The surface this binder covers is a stretch of strands and loops rich in arginine and lysine, with exposed aromatic side chains among them and the start of a helix alongside. It belongs to a bacterial rRNA small subunit methyltransferase F RNA-binding PUA-like domain-containing protein.

Target sequence: MPVSPELRQQIIDFYAQQFGIPESFLDGLLIETNKEEVWGATGSLLPGIYSARAVGLRICRNFHGGFKPTSVFLAALGPLVSRSRIDVELDDLRSLLMGQRIAYSGSEAGYVALVYQGDILGCGRCHDGKLHALIPTGRRRELLEILAPHL

The starting design, a 94-residue minibinder: SKEKKAFEILAKIADEMLDVMREKGADEKYINIAEKIRDKIKNAKDYDKKMMKEIERDFNYFKDLLMRRDLRMFADLEDYFQDVQMVADDFYSL

Modelled complex:
């Protein structure tokens, strides 16, 4: 389960390059793998070995030679995410949460942080002139319910 | 070839889904569906857009079935369905 030094550095580099996350922030994480899942926890958050691991956060998946960030980790990183941010307006957000792909003419490519009113809601992907959300279906349904009263 | 690699990745995704399903005690009906999809991928003679579209459709049918009948199992497998869609999207851009 312990991540190799090489894999650890690859994960750190991915987040630094794709999202602008300072390497020093990730140096403080205990990073472990379970198959293709990558988990991170701070050693100072909780007492006891089992408790710290039990409250760890999935930070990405090692997807066949690449890394797929999790929506929950991007949201937790929040203001530390300085690159690959896409601000979406309400109509586009609603479309993305409903599972639709929307036209995207900007310069971002690959995995992105979806931002609404300053908050990171989760991960998206830019591919072939389109943007779509990678936010889990359960969370998308929750967000749509929250947004419906404002419409 | 890049096309063949995409099909090899899809087969691996299907195998990983089956491992999760067996670990979680999935209904044999669902295991049989996933096994048929995996076998179709592994037995593909041509690595073309028609075959990729058939495989994508089979995965989407399975995804929709789980969303209707077993939302817990869908949540356990959702990452893999996303992986399939990403592989298919990349394949269509080749």
């Amino acid at each position: 389960m312990p991540v190799s030094p090489e894999l650890r550095q690859q994960i750190i580099d991915f987040y630094a390059q794709q999202f602008g996350i300072p390497e020093s922030f990730l140096d403080g994480l205990l990073i472990e793998t379970n198959k293709e899942e990558v988990w991170g926890a701070t050693g100072s958050l909780l007492p006891g070995i089992y408790s710290a691991r039990a409250v760890g956060l999935r930070i990405c998946r090692n997807f066949h030679g690449g890394f797929k960030p999790t929506s929950v980790f991007l949201a937790a990183l929040g203001p530390l995410v300085s690159r690959s941010r896409i601000d979406v307006e309400l109509d586009d957000l609603r479309s993305l949460l409903m599972g639709q792909r929307i036209a995207y003419s900007g310069s971002e490519a690959g995995y992105v942080a979806l931002v609404y009113q300053g908050d990171i809601l989760g991960c998206g992907r830019c591919h072939d002139g389109k943007l779509h959300a990678l936010i889990p279906t359960g969370r998308r349904r929750e967000l749509l319910e929250i947004l419906a009263p404002h419409l | 070839s890049k096309e063949k690699k995409a099909f090899e990745i899809l087969a691996k995704i299907a195998d990983e889904m089956l491992d999760v399903m067996r670990e979680k005690g999935a209904d044999e009906k669902y295991i049989n569906i996933a096994e048929k999809i995996r076998d179709k991928i592994k037995n593909a003679k041509d690595y073309d857009k028609k075959m990729m579209k058939e495989i994508e459709r089979d995965f989407n049918y399975f995804k929709d079935l789980l969303m209707r009948r077993d939302l817990r199992m869908f949540a356990d497998l959702e990452d893999y369905f996303q992986d399939v869609q990403m592989v298919a999207d990349d394949f269509y851009s080749l």

The binder's fourth helix makes most of the contacts, and its first helix supplies the rest. All structures and outcomes here come from a computer model judging predicted interfaces, not from measurement. Each step changes the binder and is compared with the reference, the best design so far.

## Step 1: position 71

What does p.Leu71Phe do in the fourth helix? It ranks better and becomes the reference. Leucine only grazes target Arg141, whereas phenylalanine rests against both Thr137 and Arg141. The larger, flatter ring probably covers more of this target helix.

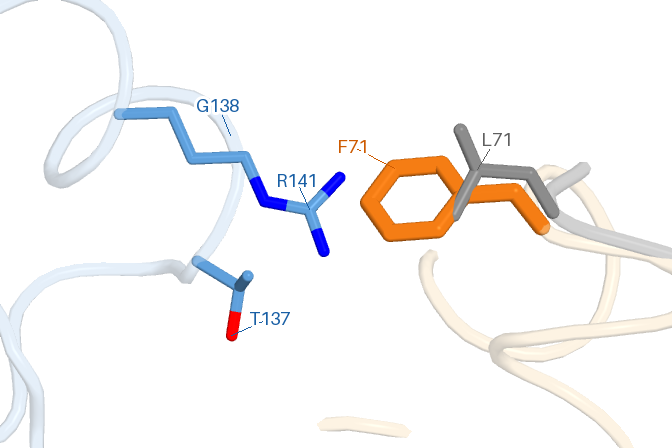
The change p.Leu71Phe, with the old side chain gray, the new one orange, and target Thr137, Gly138 and Arg141 blue. In every panel, a dashed line is a polar contact in that particular model; only those that persist from model to model count as bonds in the text.

## Step 2: positions 83 and 86

How do p.Asp83Arg and p.Met86Gln fare, further along that binder helix? They are strongly disfavored by the calculation. Binder Asp83 forms salt bridges with target Arg61 and Lys68, while Met86 lies against target Lys68, Tyr111 and Arg125. The variant cannot be placed reliably. Charge repulsion is a plausible cause, though the polar glutamine may share the blame.

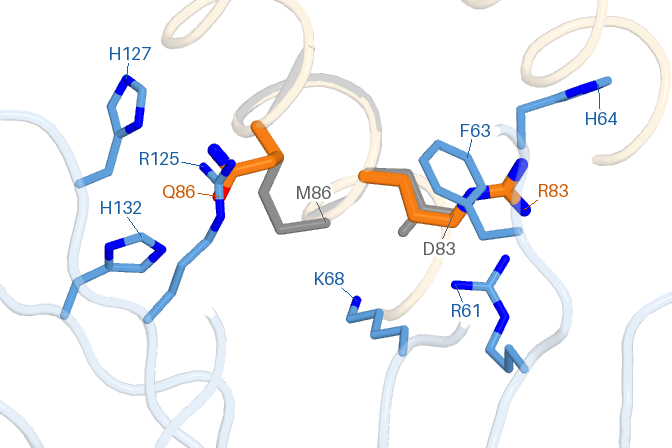
The changes p.Asp83Arg and p.Met86Gln overlaid on the reference pose, with target Arg61, Phe63, Lys68 and Arg125.

## Step 3: positions 79 and 89

What about p.Asp79Glu with p.Asp89Pro, also in the fourth helix? The result is a large predicted loss. Glu79 keeps aspartate's contacts with target Arg58 and Arg61. Pro89 gives up a salt bridge to target Arg101 and a backbone hydrogen bond to His127, which also loses its bond to binder Ser93. Proline, which disrupts helices, is the likelier culprit.

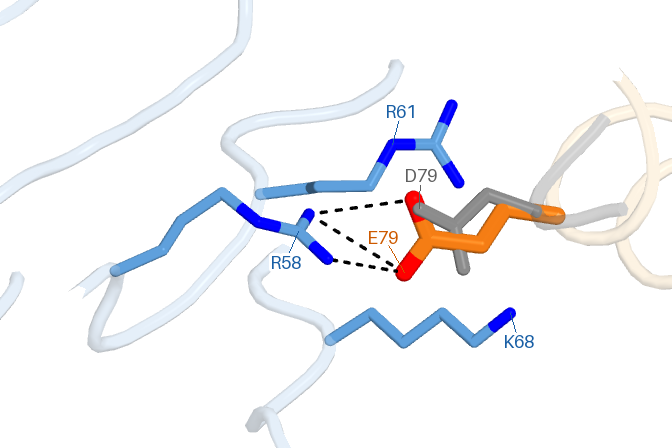
The change p.Asp79Glu beside target Arg58, Arg61 and Lys68.

## Step 4: positions 16 and 20

In the first helix, what follows from p.Glu16Gln and p.Val20Ala? The pair is computed to be favorable, and both are carried forward. Neither old residue touches the target consistently, nor does Ala20, and Gln16 only brushes target Glu36 and His64. Removing a negative charge near Glu36 might help, but the contacts do not settle it.

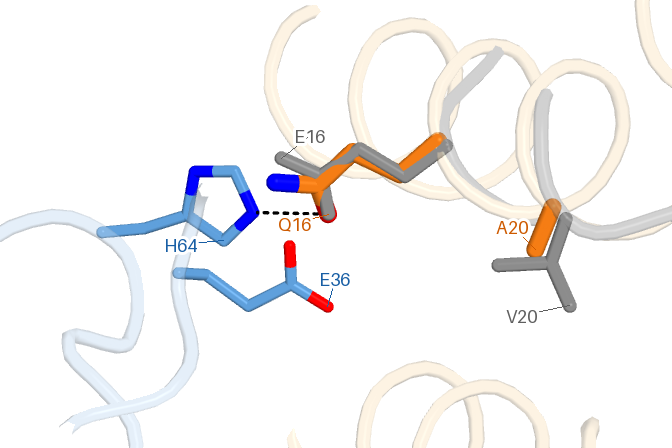
The changes p.Glu16Gln and p.Val20Ala, with target Glu36 and His64.

## Step 5: positions 9 and 13

Suppose the first helix takes two rings, p.Ile9His and p.Ile13Tyr: what then? The design ranks far worse. Position 9 still lies against target His64, and position 13 against target Phe63, so the contacts leave this drop unexplained.

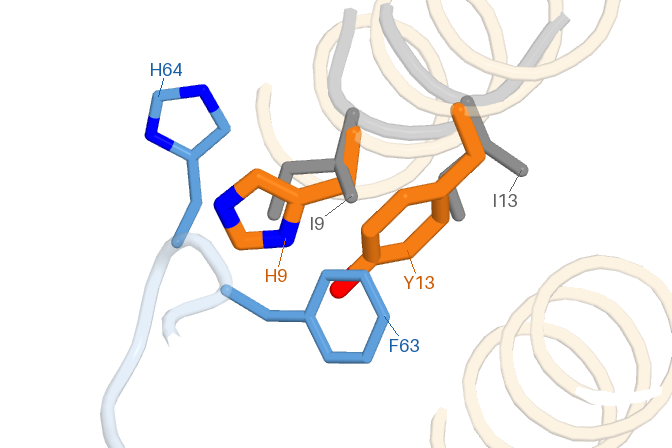
The changes p.Ile9His and p.Ile13Tyr beside target Phe63 and His64.

## Step 6: position 78

What happens when p.Glu78Asp shortens an acid in the fourth helix? It is expected to reduce affinity. Aspartate keeps the hydrogen bonds to target Thr137 and its backbone but no longer meets Pro136. Despite new contacts elsewhere, binder Phe71 loses its packing and Gln82 its bond to target Lys68. The shorter side chain may make the helix shift to reach Thr137.

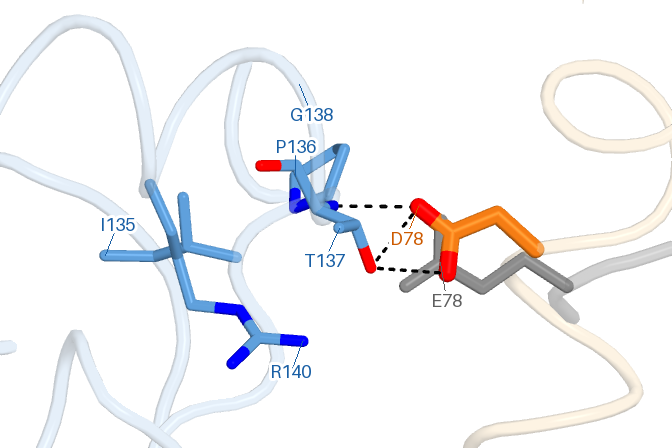
The change p.Glu78Asp beside target Pro136, Thr137 and Arg140.

## Step 7: positions 13 and 78

Where do p.Ile13Thr and p.Glu78Leu leave the design? They are computed to be highly unfavorable, and no trustworthy pose emerges. Leucine's side chain cannot make glutamate's hydrogen bonds to target Thr137, and threonine offers target Phe63 less nonpolar surface than isoleucine does. Either could contribute.

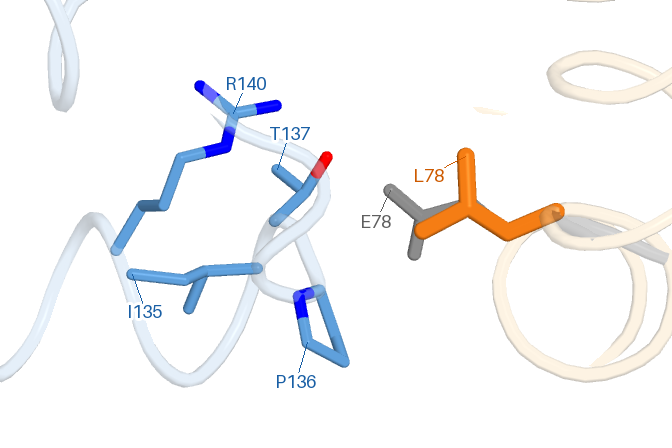
The change p.Glu78Leu overlaid on the reference pose, with target Pro136 and Thr137.

## Step 8: positions 71 and 86

How does the combination of p.Phe71Met and p.Met86Phe compare? It ranks worse. Met71 only skims target Thr137 and Arg141, where the ring sits snugly. Phe86 trades contact with target Phe63 for Leu134, and hydrogen bonds from binder Gln82 and Asp89 disappear, although binder Asp19 gains a salt bridge to target Lys35. Looser packing at 71 and extra bulk at 86 are both candidates.

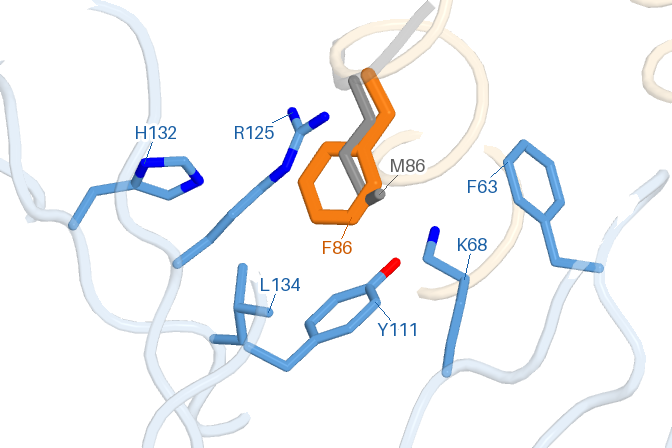
The change p.Met86Phe among target Phe63, Lys68, Tyr111, Arg125 and Leu134.

## Step 9: position 71

And p.Phe71Leu on its own? This is a predicted loss. Leucine lets go of target Thr137 and scarcely reaches Arg141. The result mirrors the first step, so the preference for the ring holds with Gln16 and Ala20 in the binder.

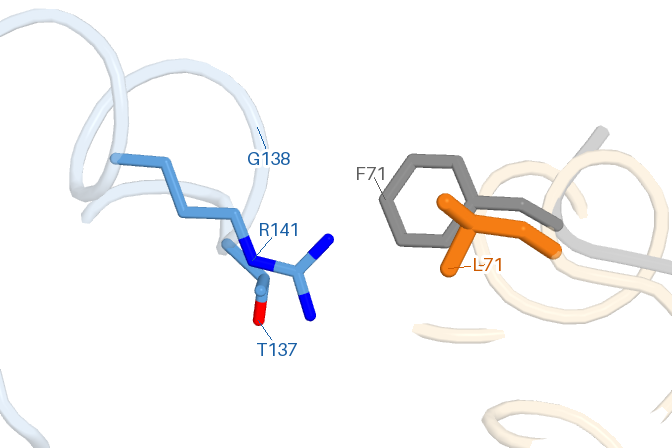
The change p.Phe71Leu beside target Thr137, Gly138 and Arg141.

## Step 10: positions 78 and 90

What comes of p.Glu78Gln together with p.Asp90Glu? They are expected to reduce affinity sharply, and the variant's placement is uncertain. In the reference, Glu78 hydrogen-bonds to target Thr137 and Asp90 pairs with target Arg125. Glutamine keeps the shape at 78 without the charge, while glutamate keeps the charge at 90 but adds length. Their effects cannot be separated here.

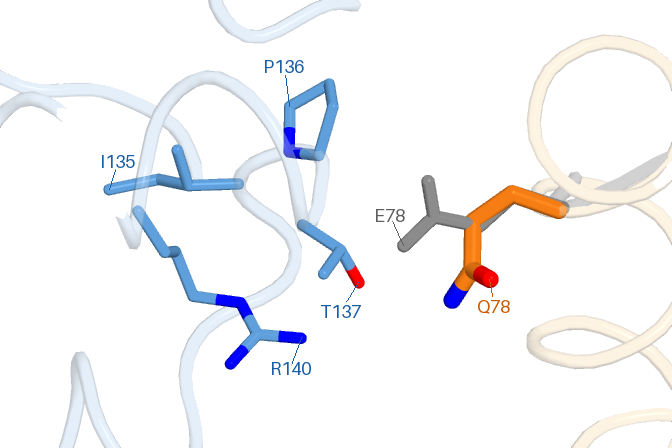
The change p.Glu78Gln overlaid on the reference pose, with target Pro136, Thr137 and Arg140.

## Step 11: position 71

How does p.Phe71Val turn out? The calculation disfavors it. Phenylalanine's packing against target Thr137 and Arg141 gives way to no lasting contact at all, presumably because valine is too short to span the gap.

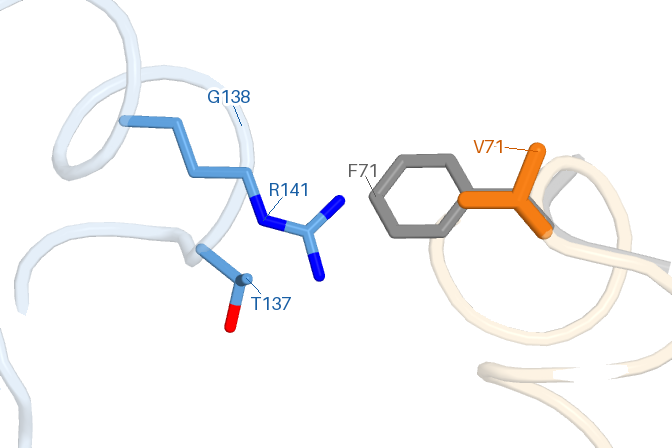
The change p.Phe71Val with target Thr137, Gly138 and Arg141.

## Step 12: position 80

What does a positive charge do in the fourth helix, through p.Tyr80Arg? It is computed to be unfavorable. Tyrosine leans on target Glu36 and hydrogen-bonds to it. Arginine makes a salt bridge there but also approaches target Arg61, and binder Lys12 loses touch with target His64. Repulsion from the neighboring arginine may outweigh the new pairing.

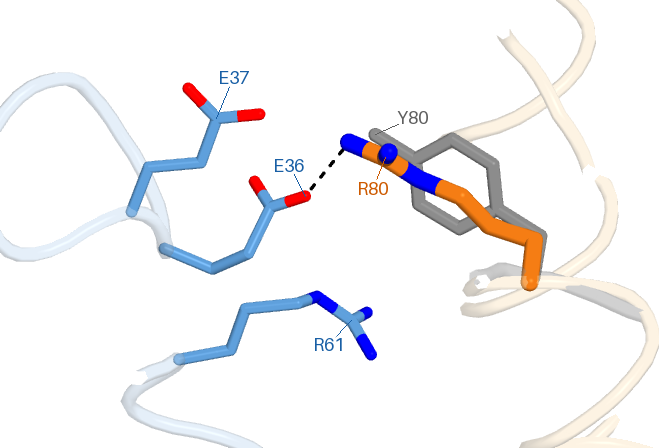
The change p.Tyr80Arg beside target Glu36, Glu37 and Arg61.

## Step 13: position 80

And a small, neutral side chain there, p.Tyr80Asn? It too ranks worse than the reference. Asparagine loses both the bond and the packing with target Glu36 and merely grazes Arg61, suggesting that polarity without reach is insufficient.

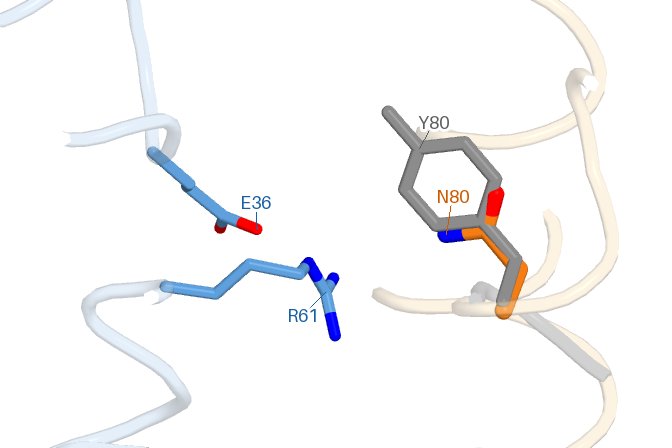
The change p.Tyr80Asn beside target Glu36 and Arg61.

## Step 14: positions 13 and 86

What results from p.Ile13Glu with p.Met86Ile, one in each contacting helix? They give a predicted gain, and both enter the reference. Glu13 exchanges packing on target Phe63 for a salt bridge with Arg61, despite lying near target Glu36. Ile86 retains methionine's contacts with target Phe63, Lys68, Tyr111 and Arg125. Binder Gln16 and Val87 now meet target Glu36 and His64, respectively, as binder Tyr80 and Lys12 release them. The salt bridge may help, but neither change is tested alone.

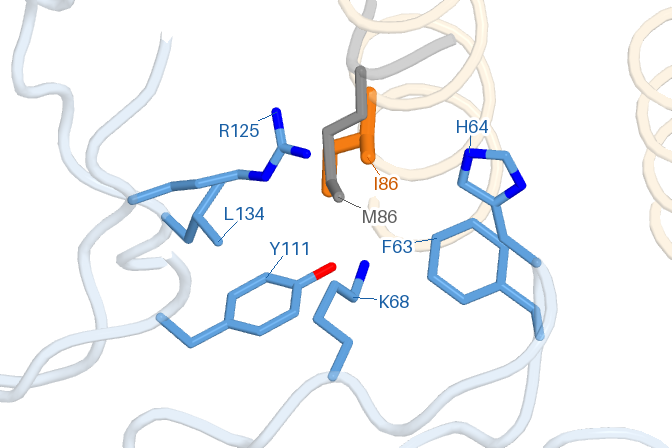
The change p.Met86Ile among target Phe63, Lys68, Tyr111 and Arg125.

## Step 15: position 78

How does a hydroxyl serve in place of the acid, with p.Glu78Ser? The variant ranks far worse. Serine holds none of glutamate's contacts with target Pro136 and Thr137. Binder Phe71 also slips off Thr137, and binder Asp79 off target Arg61. Contacts gained elsewhere do not compensate, which suggests that Glu78 anchors this part of the helix.

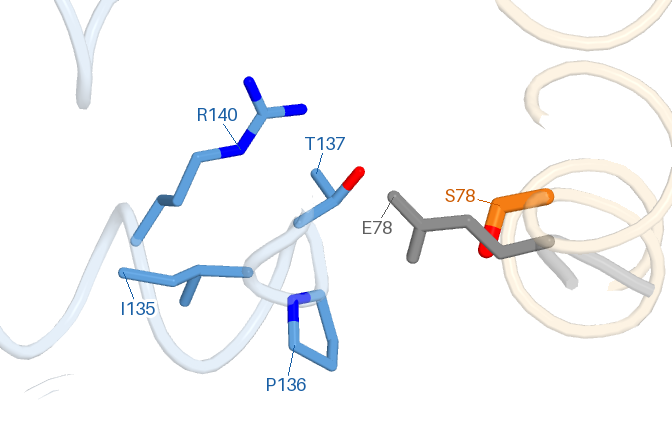
The change p.Glu78Ser beside target Pro136, Thr137 and Arg140.

## Step 16: positions 9 and 78

What should we expect of p.Ile9Thr and p.Glu78Lys? The predicted loss is large, with no dependable pose to inspect. In the reference, Ile9 touches target His64 and Glu78 bonds to target Thr137. Lysine's side chain cannot accept those hydrogen bonds, a likely cost, though threonine may add to it.

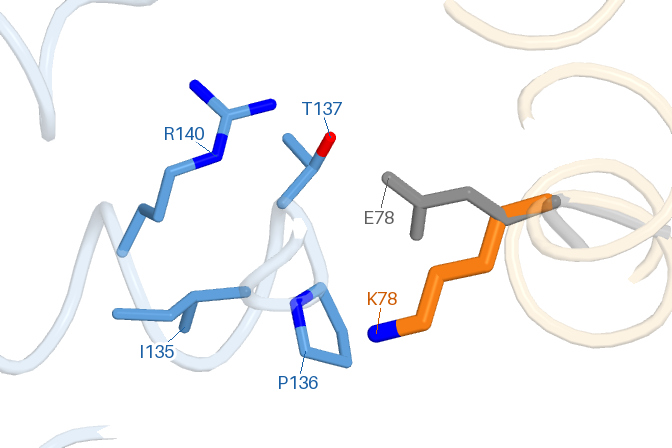
The change p.Glu78Lys overlaid on the reference pose, with target Pro136, Thr137 and Arg140.

## Step 17: positions 9 and 90

Which way do p.Ile9Tyr and p.Asp90Ser move the design? They are disfavored by the calculation. Tyr9 still rests on target His64. Ser90 loses aspartate's bond to that histidine and replaces the salt bridge to target Arg125 with a hydrogen bond. The lost charge may explain the result, despite new bonds from binder Asp79 and Tyr80, but the tyrosine cannot be ruled out.

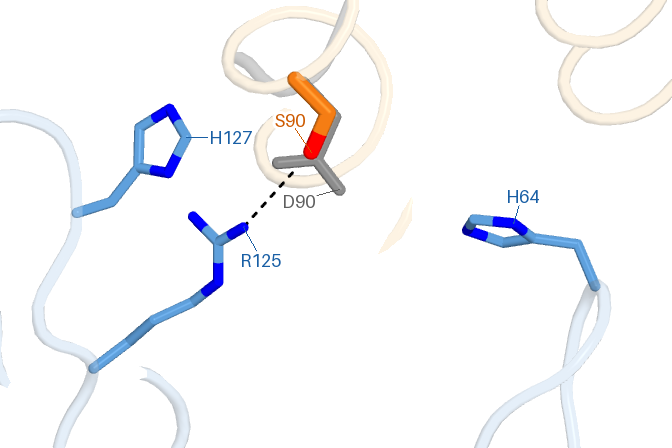
The change p.Asp90Ser beside target His64, Arg125 and His127.

## What this surface asks for

The best design overall comes from step 14 and carries p.Ile13Glu, p.Glu16Gln, p.Val20Ala, p.Leu71Phe and p.Met86Ile. It ranks far better than the start, and its interface is predicted with confidence.

Final sequence: SKEKKAFEILAKEADQMLDAMREKGADEKYINIAEKIRDKIKNAKDYDKKMMKEIERDFNYFKDLLMRRDFRMFADLEDYFQDVQIVADDFYSL

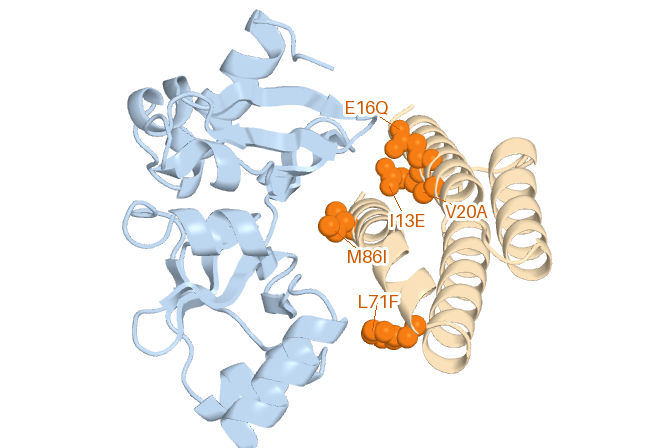
The whole final complex, with the target pale blue, the binder pale orange, and side chains that differ from the start as orange spheres.

The predictions favor an acidic fourth helix laid across this basic surface, most clearly with glutamate at binder position 78. It bonds to target Thr137 at the start of a helix, where exposed backbone amides generally welcome a negative charge. Aspartate and serine each rank lower, as does every pair that replaces it. Nearby, phenylalanine is favored at binder position 71, covering target Thr137 and Arg141.

Among the binder's other acids, Asp79 pairs with target Arg58, Asp83 with target Arg61 and Lys68, Asp89 with target Arg101, and Asp90 with target Arg125, though these are tested only in paired changes. Between them, binder Gln82 supplies hydrogen bonds, and an aliphatic side chain at 86 lies against target Phe63 and Tyr111. In the binder, Ile86 is favored together with Glu13, and Gln16 together with Ala20, while Ile9 and Tyr80 remain unbeaten.

The predictions argue against smaller side chains at binder positions 71 and 78, and against arginine or asparagine at 80. Less certainly, because the changes come in pairs, they also discourage a positive charge at 83, proline at 89, loss of the aspartate at 90, and rings at 9, 13 or 86.